# Editing a minibinder against a helix-turn-helix domain protein

The surface this binder covered lay mainly in the C-terminal part of a helix-turn-helix domain protein, where helices and loops presented aromatic and aliphatic side chains bordered by charged ones. The 92-residue minibinder began with its third and fourth helices across that patch.

Target sequence: MLTLRLNRNILKAVLKQGGITMTQIIVKKEPVTLKTLRAKFDLTQAKAGAKVGVSADVWHNWEKGKTFPNVPQLKKIEEKFDISYDDIIFLTKNNG

Starting binder: SAEEEIERIKKEIRETLREIKAALEAGDPTAYDKFASLANIVANAEGLDKDTKRYAKFMKKNLIAIAQLGKVKSSVPLMISMIDGLAKILAQ

In silico complex, binder last:
């Protein structure tokens, strides 16, 4: 009886986390990063930077998560890459 | 008035951002949780303008990623840049 309740509570916690994980899996069917966005458009870092008015080094630092674009730069990325900037994630396992 | 209340709220958010920024610079271990809570409150605030709420949602997503990756200490400069960004939007 008690063991079944603990297992059900653990299952609920896993399903609640699993629901979060399922949401992450759905969102993670390719989270939008600047690197994946640049690759979608087949651009070098220099050409991607030029598209939004910054140097290759500035774009590189954004991709590495060392700096973030400011609000005008986020809006330029949105315009030039046809994406809502609040869908962009700057830190993933692969940049750091 | 409603406009005066919104400006009071925005002033309080800016003051809280200054405190969180100072706490991050000082290595205060509670600073991340305070910032994440503020980002969530601002993102869900019914009386704030769309640009402010959008940027708060952006902050919230990236703060979640920072914590899930265990990168809170190494991401202090990024959190400061987000604080400065929100403060700038609120000053407009």
């Amino acid at each position: 009886m008690l063991t079944l309740r603990l297992n059900r509570n653990i299952l609920k916690a896993v399903l609640k986390q699993g629901g979060i994980t399922m949401t992450q899996i759905i969102v993670k069917k390719e989270p939008v990063t600047l690197k994946t966005l640049r690759a979608k458009f087949d651009l070098t870092q220099a050409k991607a930077g030029a598209k939004v008015g910054v140097s290759a080094d500035v774009w590189h630092n954004w991709e590495k998560g060392k700096t973030f674009p400011n609000v005008p730069q986020l809006k330029k990325i949105e315009e030039k890459f046809d994406i809502s900037y609040d869908d962009i994630i700057f830190l993933t396992k692969n940049n750091g | 008035s409603a406009e005066e209340e919104i400006e009071r709220i925005k002033k309080e958010i800016r003051e809280t951002l200054r405190e969180i920024k100072a706490a991050l610079e000082a290595g205060d271990p509670t600073a991340y949780d305070k910032f994440a809570s503020l980002a969530n409150i601002v993102a869900n605030a019914e009386g704030l303008d769309k640009d402010t709420k959008r940027y708060a949602k952006f902050m919230k997503k990236n703060l979640i990623a920072i914590a899930q990756l265990g990168k809170v200490k190494s991401s202090v400069p990024l959190m400061i840049s987000m604080i400065d960004g929100l403060a700038k939007i609120l000053a407009q």

All structures and binding effects here were predicted by a model, and experiments might show something different. Each mutant was made from the best design so far, called the template, and compared with it.

## Mutant 1: tyrosine 32 to leucine, glutamine 68 to alanine

Neither the binder's Tyr32, in helix 2, nor its Gln68, in helix 3, had a consistent partner on the target. Predicted affinity rose sharply, and both edits entered the template.

Ala68 only grazed target Val27, but its neighbours Ala65 and Ala67 now rested against target Ile89 and Met22, respectively. Smaller side chains may have let the helices settle differently, though this pair could not separate the two effects.

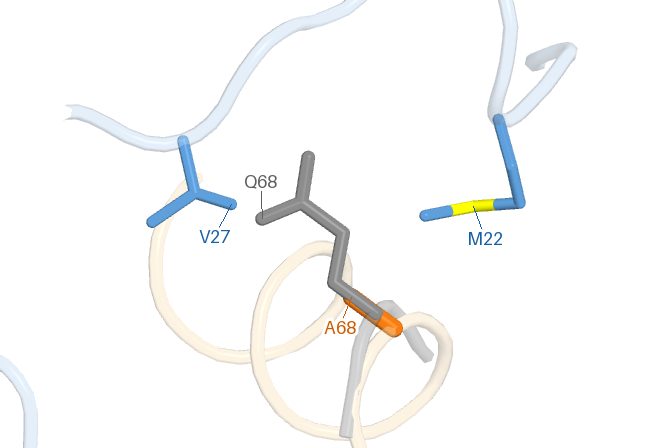
Glutamine 68 to alanine near target Met22 and Val27, with the old side chain gray, the new one orange and target residues blue. Here and below, any dashes link polar atoms that lie close in one sampled model; the text follows the consensus of the predictions, so the two can differ.

## Mutant 2: asparagine 62 to glutamate, leucine 78 to tyrosine

Binder Asn62, in helix 3, hydrogen-bonded to the backbone of target Ile88 and Phe90, while Leu78, in helix 4, lay against target Phe68 and Phe90. This mutant was far less likely to bind, by the model.

No reliable binding arrangement emerged. Glutamate cannot donate hydrogen bonds as an amide does, and tyrosine may have crowded the target's rings, so either edit could have been responsible.

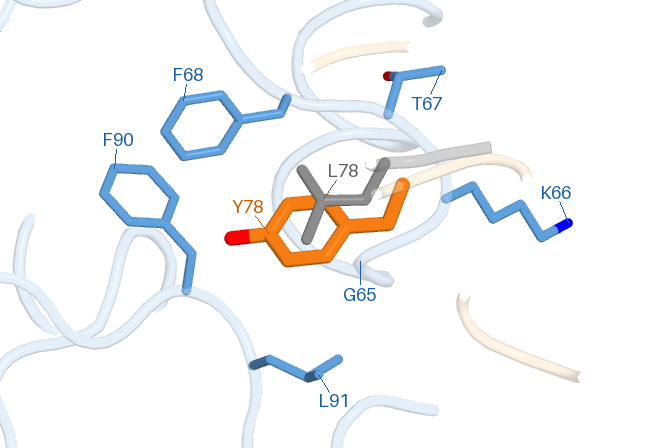
Leucine 78 to tyrosine, with target Thr67, Phe68 and Phe90.

## Mutant 3: threonine 16 to valine, lysine 34 to threonine

Thr16, in binder helix 1, made no lasting contact, and Lys34, in helix 2, leaned on target Leu15. The result was a large predicted loss.

Val16 brushed target Leu11, and Thr34 hydrogen-bonded to the backbone of target Gly18. Further off, binder Lys61 traded its salt bridge with target Asp86 for a backbone hydrogen bond. These mixed changes did not explain so large a drop.

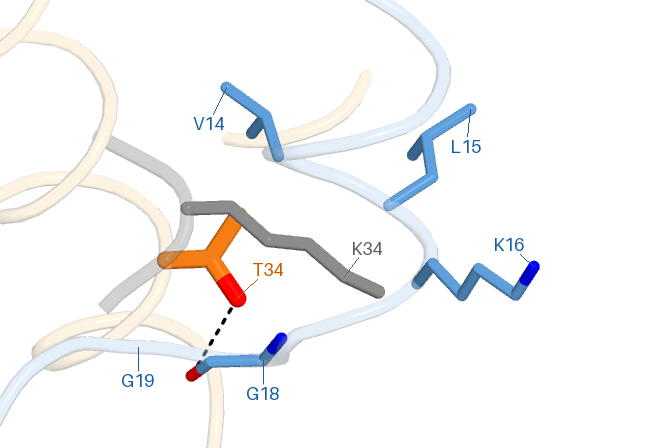
Lysine 34 to threonine, beside target Leu15 and Gly18.

## Mutant 4: tyrosine 55 to isoleucine, phenylalanine 58 to arginine

Both rings projected from binder helix 3, Tyr55 onto target Val71 and Tyr85, and Phe58 onto target Leu74, Tyr85, Asp86 and Phe90. Predicted affinity fell steeply.

The model could not place this mutant with confidence. Removing two rings while putting a charge into a mostly hydrophobic patch plausibly disrupted the centre of the interface.

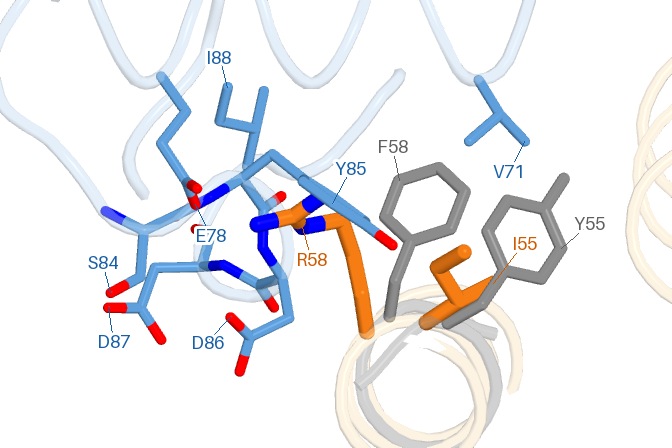
Tyrosine 55 to isoleucine and phenylalanine 58 to arginine, with target Val71, Tyr85 and Asp86.

## Mutant 5: leucine 78 to tyrosine, glycine 85 to phenylalanine

In binder helix 4, Leu78 touched target Phe68 and Phe90, and Gly85 just reached target Val71. The pair was expected to hurt badly.

Again the complex was uncertain. Tyr78 had now appeared in two heavy losses, which made it a suspect, but it was never tested alone, and a ring replacing glycine could also have clashed.

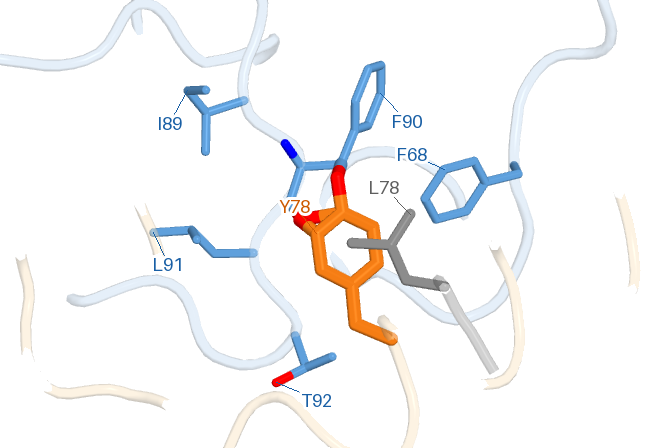
Leucine 78 to tyrosine, near target Phe68, Phe90 and Leu91.

## Mutant 6: isoleucine 41 to threonine, proline 77 to tryptophan

Binder Ile41, in helix 2, sat against target Ile10, and Pro77, in helix 4, skimmed target Phe68. Predicted affinity decreased, so the template stayed.

Trp77 lay along target Lys66 and hydrogen-bonded to its backbone, whereas Thr41 made only faint contact with target Leu6. Lost hydrophobic packing at position 41 may have outweighed whatever the tryptophan added.

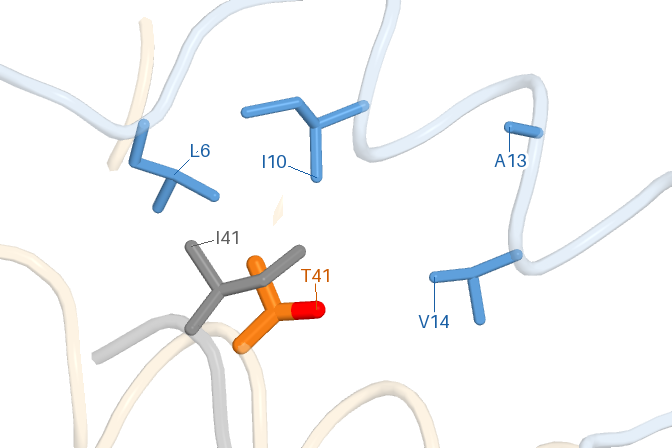
Isoleucine 41 to threonine, with target Leu6 and Ile10.

## Mutant 7: isoleucine 89 to glutamate

The binder's Ile89, near the end of helix 4, rested on target Val71. This single edit brought a large predicted gain and was carried forward.

Glu89 still touched Val71, but the binder shifted. Its Arg54 gained a hydrogen bond to target Ser84, and its Tyr55 moved from target Tyr85 to Phe68. Glutamate may suit this edge position because its methylene groups can pack while its charge faces water.

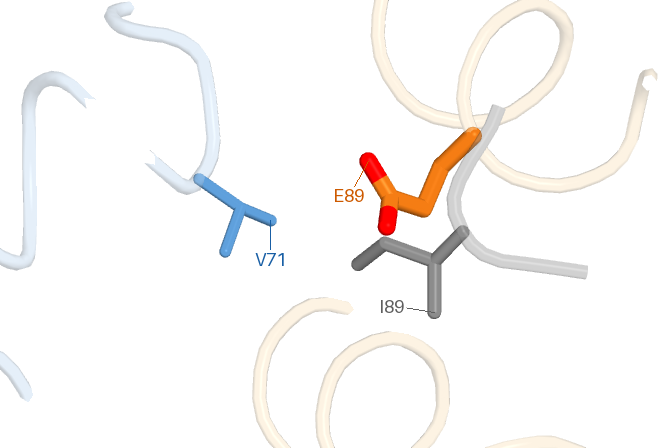
Isoleucine 89 to glutamate, next to target Val71.

## Mutant 8: phenylalanine 58 to serine, methionine 59 to isoleucine

Binder Phe58 now contacted target Phe68, Leu74, Tyr85, Asp86, Ile88 and Phe90, and the adjacent Met59 touched target Phe68. Predicted affinity increased, making this mutant the template.

The binder shifted again, with Ser58 keeping only target Tyr85 and Ile59 staying on target Phe68. A smaller residue at 58 perhaps let helix 3 seat more comfortably, although the isoleucine could also have contributed. Even a heavily engaged ring had proved replaceable.

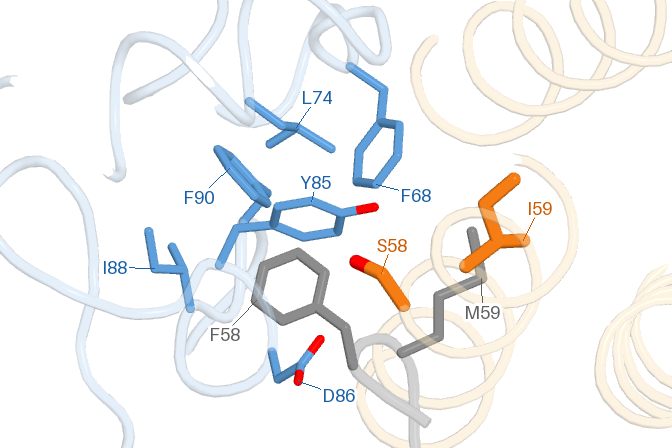
Phenylalanine 58 to serine and methionine 59 to isoleucine, with target Phe68, Tyr85 and Phe90.

## Mutant 9: arginine 54 to serine

From binder helix 3, Arg54 formed salt bridges with target Glu78 and Asp86, hydrogen-bonded to Ser84 and lay against Tyr85. Replacing it made binding far less likely, by the model.

Ser54 scarcely reached target Tyr85, and the binder moved. Serine presumably lacked both the length and the charge to bridge the two acids.

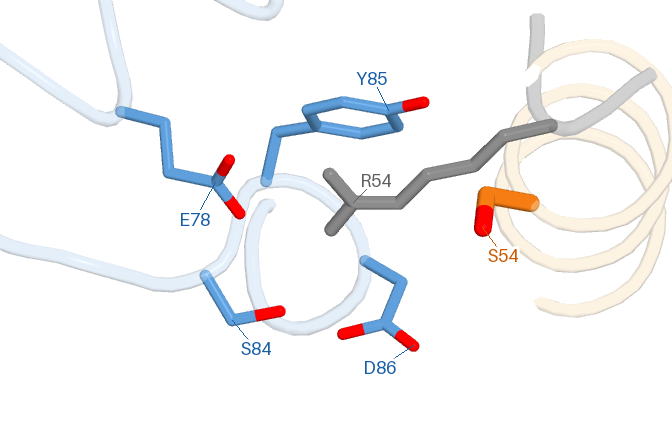
Arginine 54 to serine, among target Glu78, Ser84, Tyr85 and Asp86.

## Mutant 10: isoleucine 9 to leucine, leucine 78 to methionine

Ile9, in binder helix 1, had no regular target contact, while Leu78 covered target Gly65, Thr67 and Phe68. Predicted affinity held about level, and neither edit was kept.

Leu9 stayed out of the interface. Met78 retained leucine's partners, adding target Phe90 and a backbone-to-backbone hydrogen bond with target Lys66. A flexible hydrophobic chain apparently served about as well here.

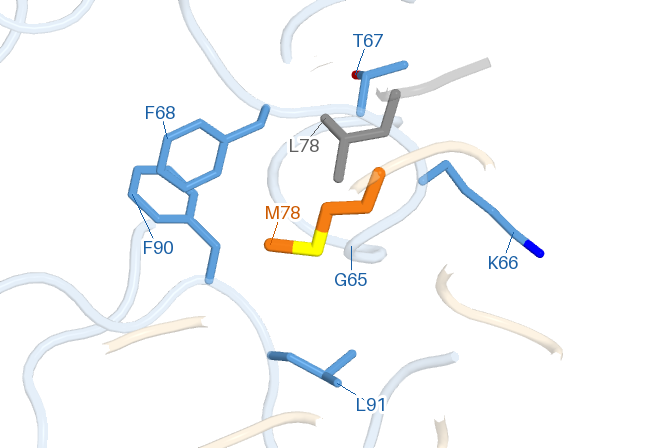
Leucine 78 to methionine, with target Lys66, Phe68 and Phe90.

## Mutant 11: leucine 69 to phenylalanine, leucine 78 to isoleucine

Binder Leu69, late in helix 3, grazed target Leu91, and Leu78 lay on the loop carrying target Phe68. The model predicted essentially no change, leaving the template in place.

Phe69 met target Leu91 more fully, and Ile78 added contact with target Lys66. Isoleucine seemed another adequate fit for that loop, but extra contacts did not amount to a gain.

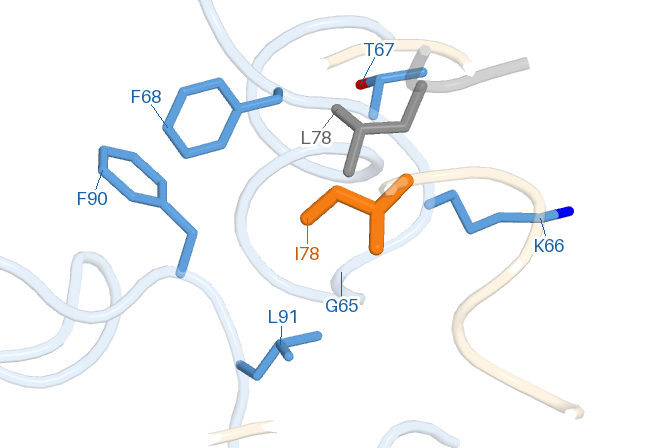
Leucine 78 to isoleucine, beside target Gly65, Lys66, Thr67 and Phe68.

## Mutant 12: serine 81 to isoleucine, methionine 82 to tyrosine

In binder helix 4, Ser81 touched target Thr67 and Phe68 and hydrogen-bonded to the latter's backbone. Binder Met82 also pressed against Phe68. A large predicted loss followed.

The model found no dependable placement. Isoleucine has no hydroxyl for that bond, and both replacements add bulk, so lost bonding, crowding or both were plausible causes.

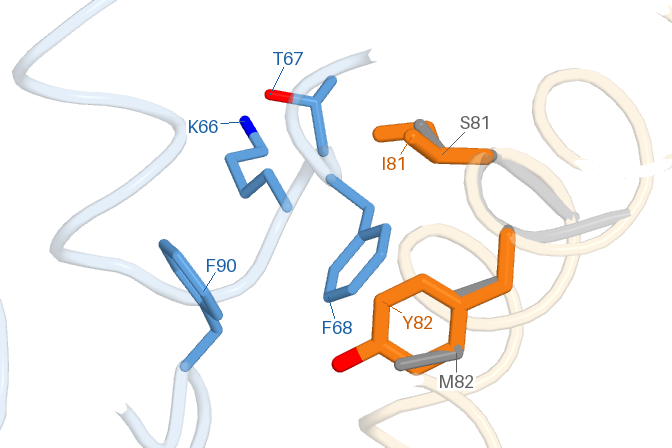
Serine 81 to isoleucine and methionine 82 to tyrosine, with target Thr67 and Phe68.

## Mutant 13: serine 58 to alanine

The binder's Ser58 sat against target Tyr85. The edit was expected neither to help nor to hurt, and serine stayed.

Ala58 made the same contact, suggesting that the hydroxyl contributed little and either small residue would fit.

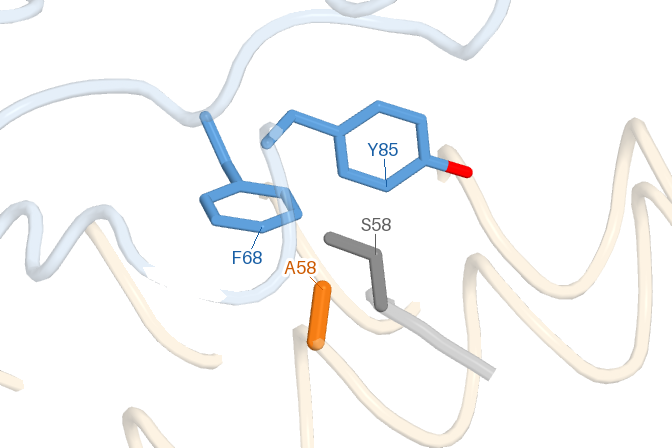
Serine 58 to alanine, near target Phe68 and Tyr85.

## Mutant 14: tyrosine 55 to asparagine

Binder Tyr55 nestled among target Phe68, Asn70, Val71 and Leu74 and hydrogen-bonded to the backbone of Pro69. Predicted affinity fell sharply.

Asn55 kept only target Val71. The short amide probably could neither fill the space nor reach the backbone, which also fitted the loss in mutant 4, where isoleucine replaced this ring.

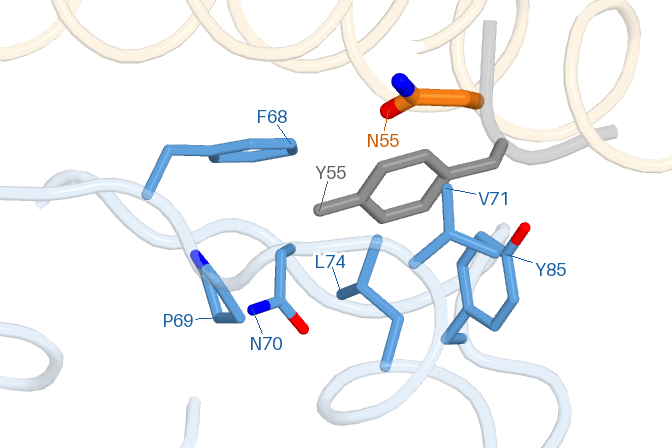
Tyrosine 55 to asparagine, with target Phe68, Pro69, Val71 and Leu74.

## Mutant 15: aspartate 33 to glutamate, leucine 38 to glutamate

On binder helix 2, Asp33 had no stable partner and Leu38 lightly touched target Leu6. Binding was about as likely as before, by the model, so the template stood.

The binder shifted, but neither glutamate engaged the target consistently. Both positions were probably too peripheral to matter much.

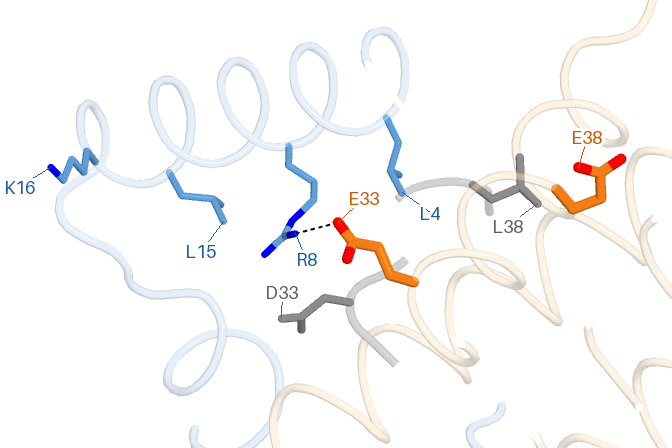
Aspartate 33 to glutamate and leucine 38 to glutamate, with target Leu4, Arg8, Leu15 and Lys16.

## Mutant 16: lysine 71 to leucine

Lys71, in the loop after binder helix 3, brushed target Thr92 and Asn94. Predicted affinity hardly moved, and the edit was not retained.

Leu71 settled against target Leu91 instead. Accepting either a charged or a hydrophobic residue suggested that this position bore little load.

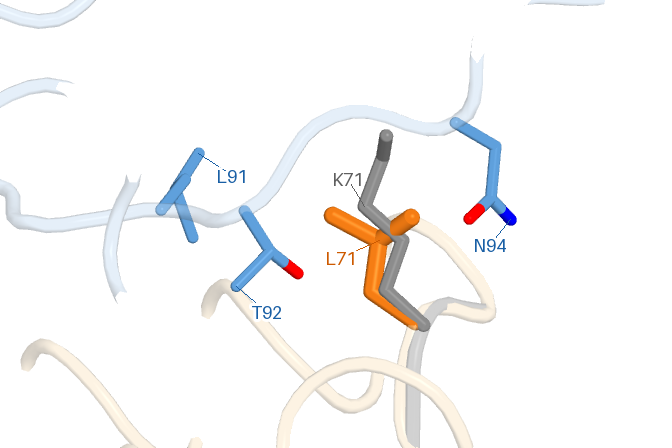
Lysine 71 to leucine, near target Leu91, Thr92 and Asn94.

## Mutant 17: asparagine 62 to glutamine

Binder Asn62 touched target Ile89 and hydrogen-bonded to the backbone of Phe90. There was no clear predicted gain or loss, so asparagine remained.

Gln62 kept both interactions and also reached target Phe68 and the backbone of Ile88. The amide group seemed to matter more than the exact chain length.

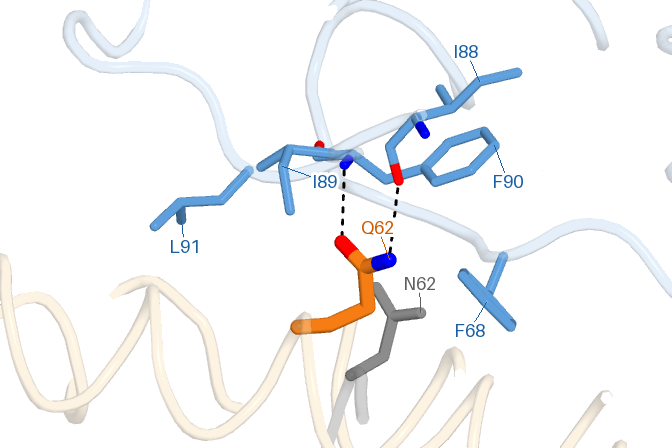
Asparagine 62 to glutamine, with target Phe68, Ile88, Ile89 and Phe90.

## Mutant 18: asparagine 62 to glutamine, alanine 68 to glutamine

Binder Asn62 met target Ile89 and Phe90, while Ala68 just touched target Val27. Predicted affinity was roughly unchanged, as was the choice of template.

Gln62 behaved as in mutant 17, and the restored Gln68 skimmed target Ile25 and Val27. This indifference at position 68 hinted that Leu32 drove the gain in mutant 1, although the binder had shifted since then.

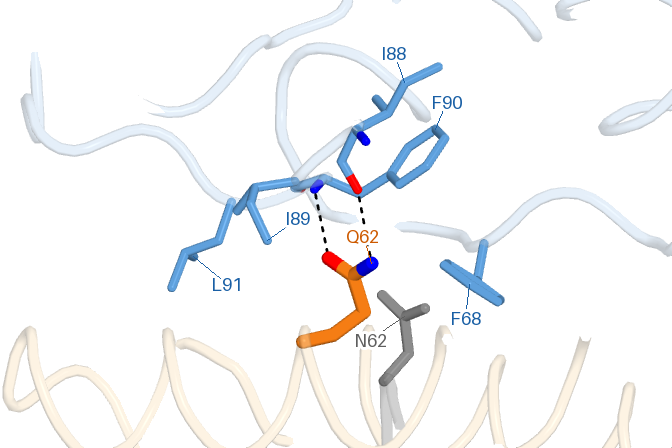
Asparagine 62 to glutamine, beside target Ile88, Phe90 and Leu91.

## The best design

Mutant 8 ranked best overall, with a large predicted gain over the start. It carried tyrosine 32 to leucine, phenylalanine 58 to serine, methionine 59 to isoleucine, glutamine 68 to alanine and isoleucine 89 to glutamate, and its interface was modelled with confidence.

Final binder: SAEEEIERIKKEIRETLREIKAALEAGDPTALDKFASLANIVANAEGLDKDTKRYAKSIKKNLIAIAALGKVKSSVPLMISMIDGLAKELAQ

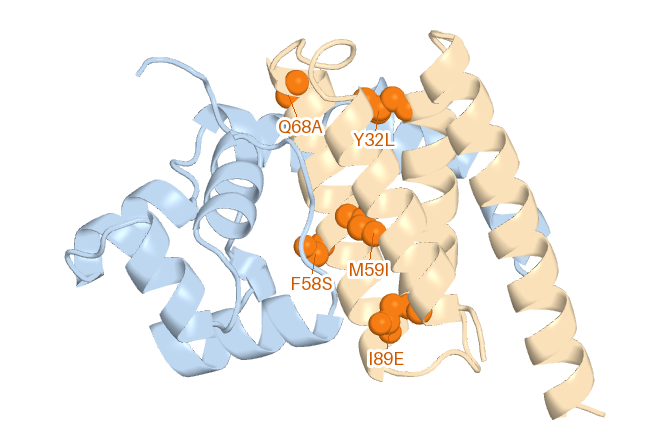
The final complex, with the target pale blue, the binder pale orange and side chains that differ from the start as orange spheres.

## What this target wants from a binder

The predictions most clearly favored two anchors on binder helix 3: a long, positive Arg54 between target Glu78 and Asp86, and an aromatic Tyr55 against target Phe68, Val71 and Leu74. Nearby, they favored serine or alanine at binder position 58 alongside Ile59, and accepted either amide at 62 for bonding to the target backbone.

On binder helix 4, they preferred glutamate to isoleucine at 89, accepted leucine, methionine or isoleucine at 78, and supported keeping Ser81 and Met82 against target Phe68.

The changes to avoid, by the model, were short polar replacements for either anchor. On the weaker evidence of paired edits, the predictions also discouraged charges at binder positions 58 and 62, extra bulk at 78, 81, 82 and 85, and threonine at 34 or 41.